An antibody Fv against a DUF2155 domain

The binder covers a patch of beta strands and a protruding, charged loop on the DUF2155 domain-containing protein of Gymnodinialimonas ceratoperidinii. All structures here are computed, and whether a swap helps or hurts binding is a prediction that no measurement has confirmed.

Target: MSLRALDKMLGQPMDIELSIGQTVVFGRIAIRAVECRFPTADPGGDAFALIEILDLDGRDLFTGWMIASSPALNALEHARYDVWALGCSA

Starting Fv: VH: EVQLVESGGGLVQPGGSLRLSCAASGFISSTLNIHWVRQAPGKGLEWVAGIVALVDLKYYADSVKGRFTISADTSKNTAYLQMNSLRAEDTAVYYCARFGYGPVPGFAYWGQGTLVTVSS VL: DIQMTQSPSSLSASVGDRVTITCRASQFVDSDELAWYQQKPGKAPKLLIYGASNLQSGVPSRFSGSGSGTDFTLTISSLQPEDFATYYCQQHDDKPFTFGQGTKVEIK

Numbering runs sequentially along each chain. Residues marked heavy or light belong to the binder, and all others to the target. The loop presents Leu56, Asp57, Gly58, Arg59 and Asp60, while the strands contribute Arg32, Glu52 and Leu54. Each design is compared with the baseline, the best design so far, initially the starting Fv.

Q: Heavy Ser29 grazes Glu52, Asp60 and Thr63, heavy Val52 rests on Asp57 and Gly58, and heavy Pro103 brushes Leu61 and Glu77. What do heavy Ser29Glu, Val52Leu and Pro103Tyr do together?

A: They are predicted to destabilize the complex and are dropped. The model cannot place this design reliably. Glutamate near two target acids might be repelled, but the other swaps could matter as much.

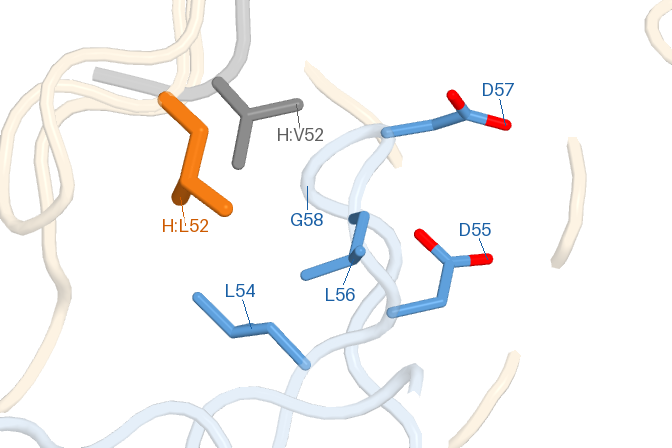
Heavy Val52Leu beside target Leu56, Asp57 and Gly58, with the old side chain gray, the new one orange and target residues blue. Here and below, any dashes link polar atoms that lie close in one sampled model; the text goes by what most predictions agree on, which may be fewer bonds.

Q: Heavy Pro105, in CDR-H3, only skims Arg59. How does heavy Pro105Ser fare?

A: It is predicted to stabilize the complex and becomes the baseline. Serine settles against Arg59, light Asp32 gains a salt bridge to that arginine, and heavy Phe99 reaches Asp57. In exchange, light His92 loses its hydrogen bonding to Arg59 and heavy Tyr59 its packing against Leu56. Removing the rigid proline ring may let CDR-H3 fit the target loop more closely.

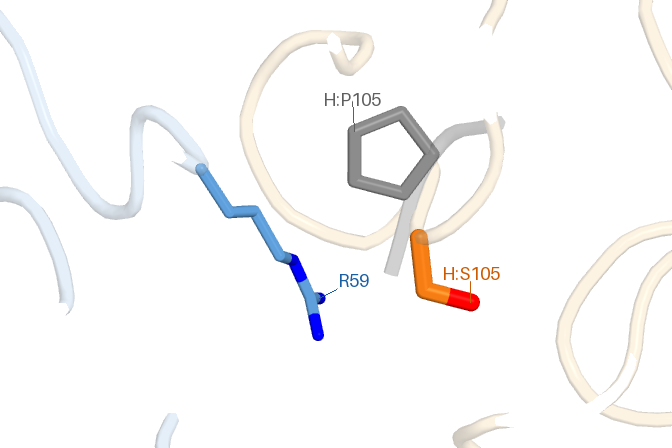
Heavy Pro105Ser with target Arg59.

Q: Light Asp32 pairs with Arg59, while light Lys95 pairs with Asp57 and light Phe97 leans on it. What follows from light Asp32Gln, Lys95Asn and Phe97Tyr?

A: By the model, this design is much less likely to bind. The tyrosine hydrogen-bonds to Asp57, but both amides hardly reach their former partners. Losing the salt bridges is a plausible cost, though no swap is isolated here.

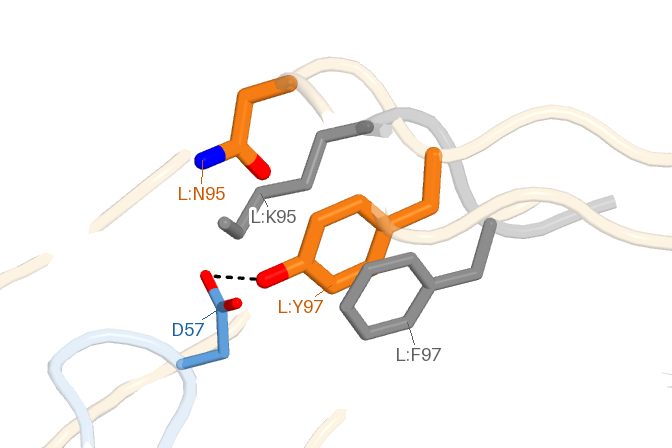
Light Phe97Tyr and Lys95Asn around target Asp57.

Q: Heavy Ser30 hydrogen-bonds to Arg32 and Glu52, heavy Leu57 lies against Leu56, and heavy Arg98 forms a salt bridge with Asp60. What about heavy Ser30Phe, Leu57Phe and Arg98Glu?

A: The trio is predicted to destabilize the complex severely, and no trustworthy pose emerges. Phenylalanine lacks serine's hydroxyl, and glutamate would face Asp60 with the same charge, so either could contribute.

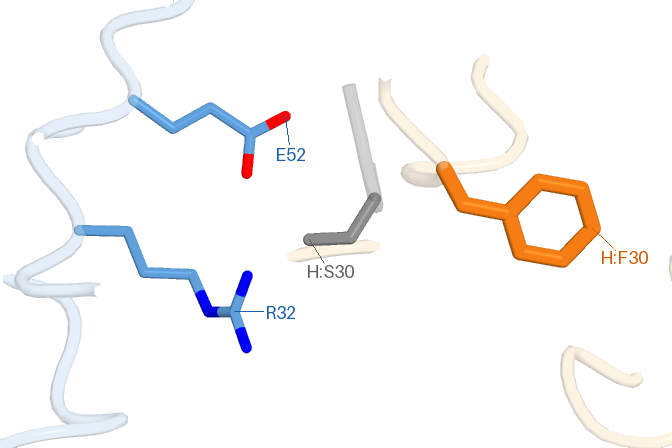
Heavy Ser30Phe with target Arg32 and Glu52.

Q: Heavy Asn33 and heavy Tyr59 hydrogen-bond to the backbone of Gly58 and Leu56 respectively, and light Phe97 meets Asp57. What comes of heavy Asn33Leu, heavy Tyr59Ser and light Phe97His?

A: Binding becomes far less likely, by the model, and the placement is uncertain. Leucine's side chain cannot hydrogen-bond and serine is much shorter than tyrosine, so the hold on the loop's backbone may be lost.

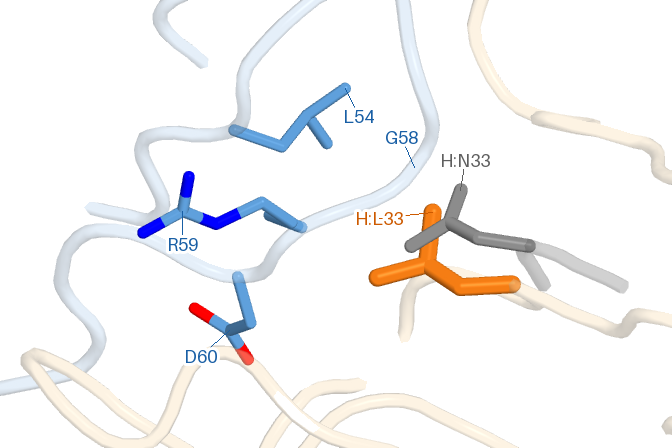
Heavy Asn33Leu near target Gly58, Arg59 and Asp60.

Q: Heavy Thr31 touches Leu54 and hydrogen-bonds to Asp60, heavy Leu57 contacts Leu56, and heavy Phe99 spans Asp57 and Arg59. How do heavy Thr31Val, Leu57Phe and Phe99Val compare?

A: They are predicted to destabilize the complex greatly. With no dependable pose, one can only suspect the missing threonine hydroxyl, the lost aromatic surface or the added bulk beside Leu56.

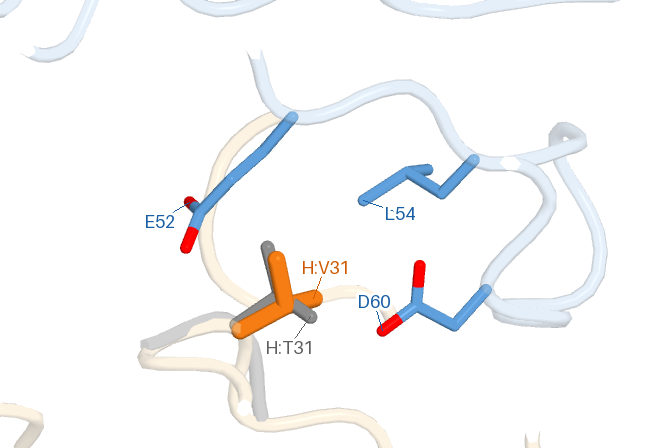
Heavy Thr31Val with target Glu52, Leu54 and Asp60.

Q: Heavy Val55 lightly meets Thr23, Val25, Ala30 and Leu56, heavy Gly100 lies near Arg59 and Asp60, and heavy Gly102 bonds to both through its backbone. What happens with heavy Val55Phe, Gly100Thr and Gly102Tyr?

A: The design is far less likely to bind, by the model, and docks differently. Phenylalanine covers Ala30, Leu54 and Leu56, threonine grazes Asp57, and tyrosine lies along Arg59 with its backbone bonded to Asp57. The original fit may leave no room for side chains at the glycines.

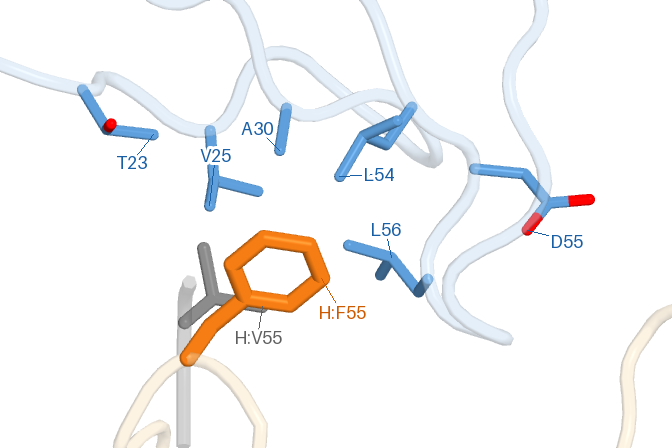
Heavy Val55Phe among target Val25, Ala30, Leu54 and Leu56.

Q: Heavy Leu54 nestles among Thr23, Arg32 and the target's Leu54, heavy Gly102 bonds to Arg59 and Asp60, and light Asp32 pairs with Arg59. What is the effect of heavy Leu54Phe, heavy Gly102Leu and light Asp32Phe?

A: These swaps are predicted to destabilize the complex sharply. Heavy Phe54 only brushes Thr23 and Arg32, heavy Leu102 contacts Leu61 without the former backbone bonds, and light Phe32 lies against Arg59. The new packing, including heavy Ser29 against Thr63, apparently cannot repay the lost interactions.

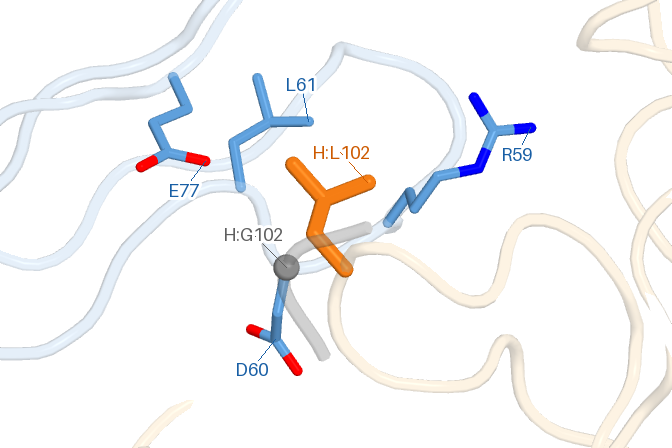
Heavy Gly102Leu near target Arg59, Asp60 and Leu61.

Q: In the baseline, heavy Ser29 hydrogen-bonds to Asp60, heavy Val52 sits on Asp57 and Gly58, and heavy Ser105 adjoins Arg59. What do heavy Ser29Tyr, Val52Lys and Ser105Gln bring?

A: The model makes binding much less likely and settles on no convincing arrangement. All three replacements are larger, so crowding is a possible cause.

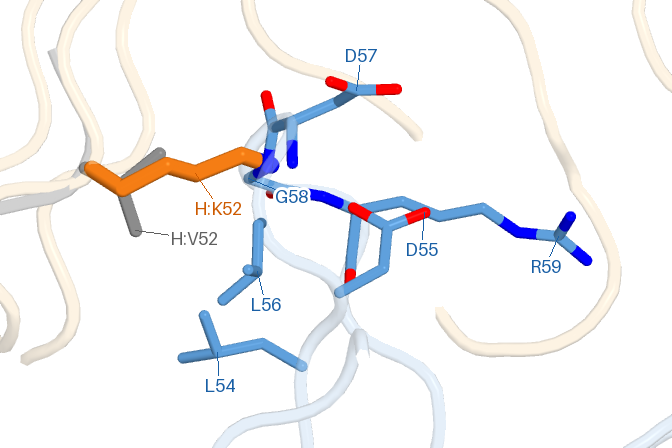
Heavy Val52Lys, with the variant laid onto the earlier design's pose, beside target Asp57 and Gly58.

Q: Heavy Val52 touches Asp57 and Gly58, heavy Leu57 touches Leu56, and heavy Tyr101 rests against Asp60. Where do heavy Val52Thr, Leu57Tyr and Tyr101Lys lead?

A: This design is less likely to bind, by the model. Threonine adds hydrogen bonds to the backbone of Leu56 and Gly58, and the new tyrosine keeps the Leu56 contact. Lysine scarcely reaches Asp60 despite its opposite charge, so losing the ring of heavy Tyr101 may outweigh the gains.

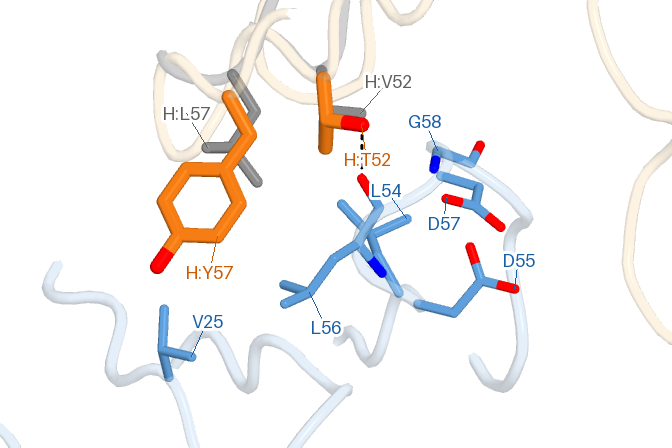
Heavy Val52Thr and Leu57Tyr with target Leu56, Asp57 and Gly58.

Q: Heavy Ser30 bonds to Arg32 and Glu52, heavy Val52 covers Asp57 and Gly58, and heavy Gly100 skirts Arg59 and Asp60. What results from heavy Ser30Asn, Val52Ile and Gly100Asp?

A: The combination is predicted to destabilize the complex badly. Its pose is too uncertain to read, though an added acid beside this acidic loop is one suspect.

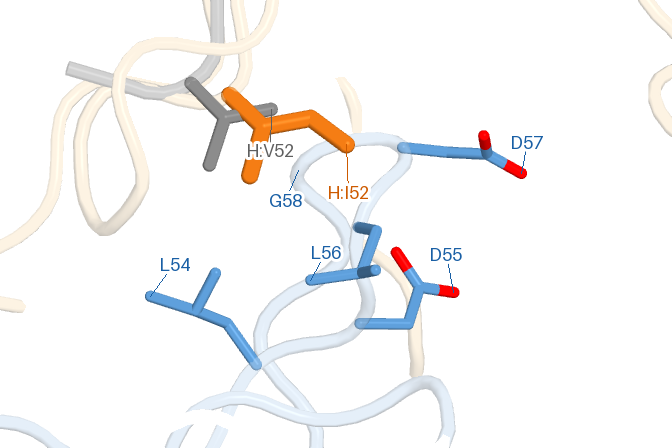
Heavy Val52Ile, with the variant laid onto the earlier design's pose, next to target Asp57 and Gly58.

Q: Heavy Ser29, in CDR-H1, hydrogen-bonds to Asp60. What does heavy Ser29Thr do alone?

A: It leaves the design about as likely to bind, by the model, and is not kept. Threonine trades that bond for packing against Glu52 and Thr63, while heavy Leu54 loses touch with the target's Leu54. Gains and losses seem to cancel.

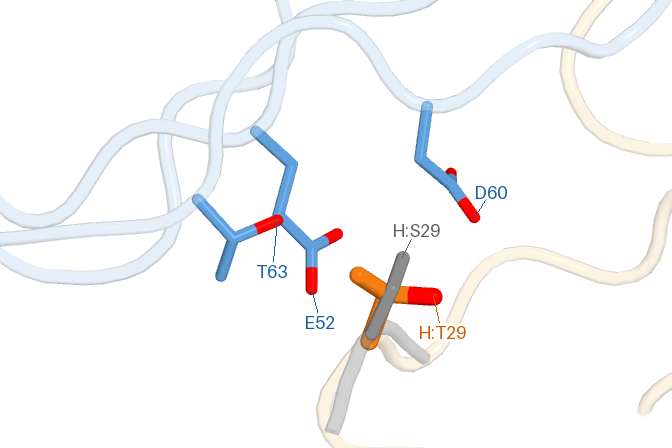
Heavy Ser29Thr with target Glu52, Asp60 and Thr63.

Q: Heavy Arg98 pairs with Asp60, light Asp32 pairs with Arg59, and light Phe97 borders Asp57. How do heavy Arg98Ser, light Asp32Glu and light Phe97Leu turn out?

A: They are predicted to destabilize the complex strongly. Serine and leucine make no lasting contact, and glutamate keeps the charge but only skims Arg59. Light Glu33 also ends up near the like-charged Asp57. Together these changes probably loosen the grip on the loop's charges.

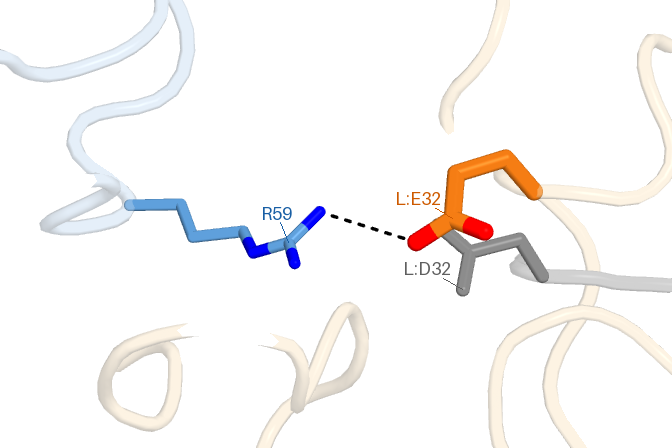
Light Asp32Glu with target Arg59.

Q: Heavy Gly100 makes only faint contact with Arg59 and Asp60. What does heavy Gly100Asp do by itself?

A: It makes the design far less likely to bind, by the model. The pose changes, and the aspartate lies near Asp57. Repulsion may contribute, but neutral threonine here also accompanied a changed pose, suggesting a lack of space. This swap alone could account for the poor showing of the earlier trio containing it.

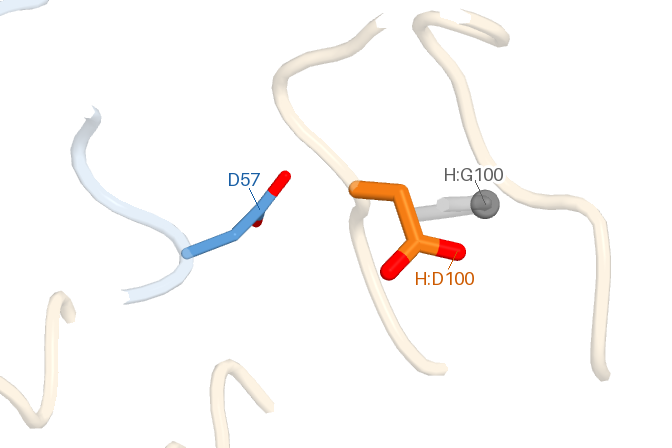
Heavy Gly100Asp near target Asp57, with the old binder laid onto the new pose.

Q: Light Phe97, in CDR-L3, sets its ring against Asp57. What about light Phe97Pro?

A: The swap is predicted to destabilize the complex. Proline makes no sustained contact with the target, presumably because it is too short to replace the aromatic ring.

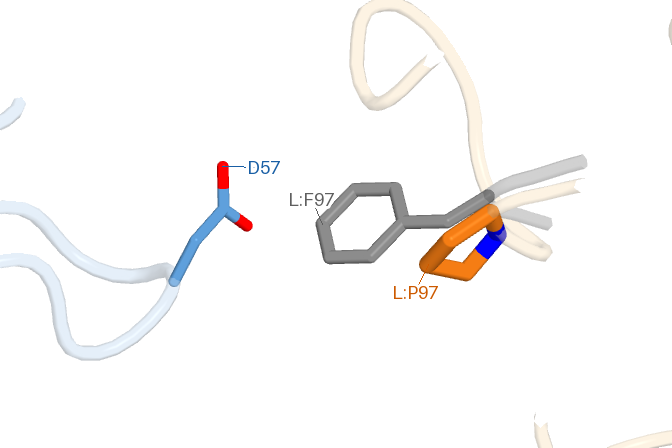
Light Phe97Pro with target Asp57.

Q: With light Phe97 again lying against Asp57, how does light Phe97Tyr fare alone?

A: By the model, it is less likely to bind. Tyrosine hydrogen-bonds to Asp57 instead of packing against it, and heavy Ile28 picks up Thr63. A hydrogen bond apparently does not make up for the ring's fit. The loss is smaller than when light Asp32Gln and Lys95Asn came along, suggesting that this pair added its own cost.

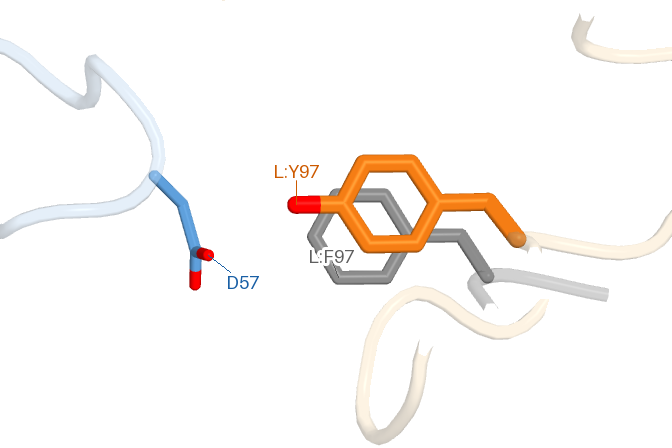
Light Phe97Tyr with target Asp57.

Q: Heavy Ser29 hydrogen-bonds to Asp60, heavy Ile34 has no regular target contact, and heavy Val104 grazes Arg59. What do heavy Ser29Thr, Ile34Leu and Val104Asn do together?

A: They are predicted to stabilize the complex, and all three enter the baseline. Threonine lies against Asp60 and Thr63, leucine stays out of contact, and asparagine still just grazes Arg59. Heavy Asn33 gains a hydrogen bond to Asp60 and heavy Tyr101 reaches Leu61 and Phe62, while light Asp32 loses its salt bridge. Since heavy Ser29Thr alone made little difference, the other swaps probably contribute, perhaps by reshaping the binder's loops.

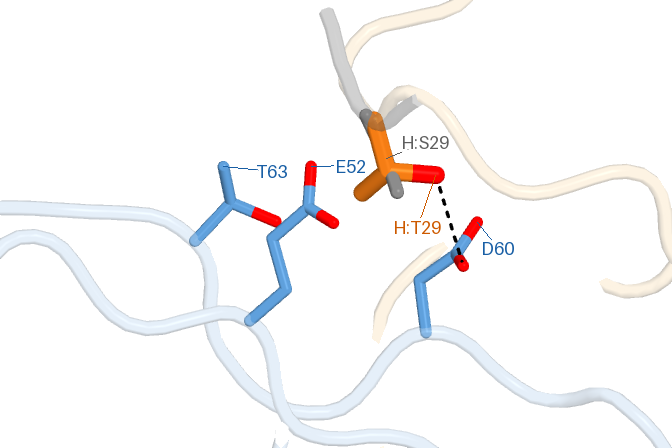
Heavy Ser29Thr among target Glu52, Asp60 and Thr63.

The best design overall carries heavy Ser29Thr, Ile34Leu, Val104Asn and Pro105Ser. By the model it is much more likely to bind than the starting Fv, although its interface is predicted with only moderate confidence.

Final Fv: VH: EVQLVESGGGLVQPGGSLRLSCAASGFITSTLNLHWVRQAPGKGLEWVAGIVALVDLKYYADSVKGRFTISADTSKNTAYLQMNSLRAEDTAVYYCARFGYGPNSGFAYWGQGTLVTVSS VL: DIQMTQSPSSLSASVGDRVTITCRASQFVDSDELAWYQQKPGKAPKLLIYGASNLQSGVPSRFSGSGSGTDFTLTISSLQPEDFATYYCQQHDDKPFTFGQGTKVEIK

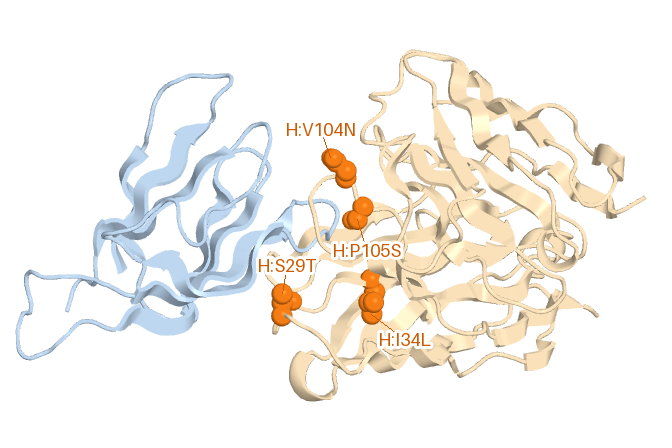
The whole final complex, with the target pale blue, the binder pale orange and the side chains that differ from the start as orange spheres.

What this target wants, as the predictions have it, is a close fit around its loop. They favor opposite charges at heavy Arg98 for Asp60, light Lys95 for Asp57 and light Glu33 for Arg59, with polar side chains at heavy Asn33, His35 and Tyr59 bonding to the loop's backbone. Aromatic rings at heavy Phe99, heavy Tyr101 and light Phe97 supply packing. Over the strands, small polar heavy Ser30 serves Arg32 and Glu52, and aliphatic heavy Leu54 sits snugly nearby.

The clearest lessons come from single swaps: the predictions favor serine over proline at heavy 105, glycine over aspartate at heavy 100, and phenylalanine over proline or tyrosine at light 97. Grouped swaps suggest, less firmly, avoiding bulk at heavy Val52 and Gly102 and keeping the charged partners of Asp57 and Asp60 intact.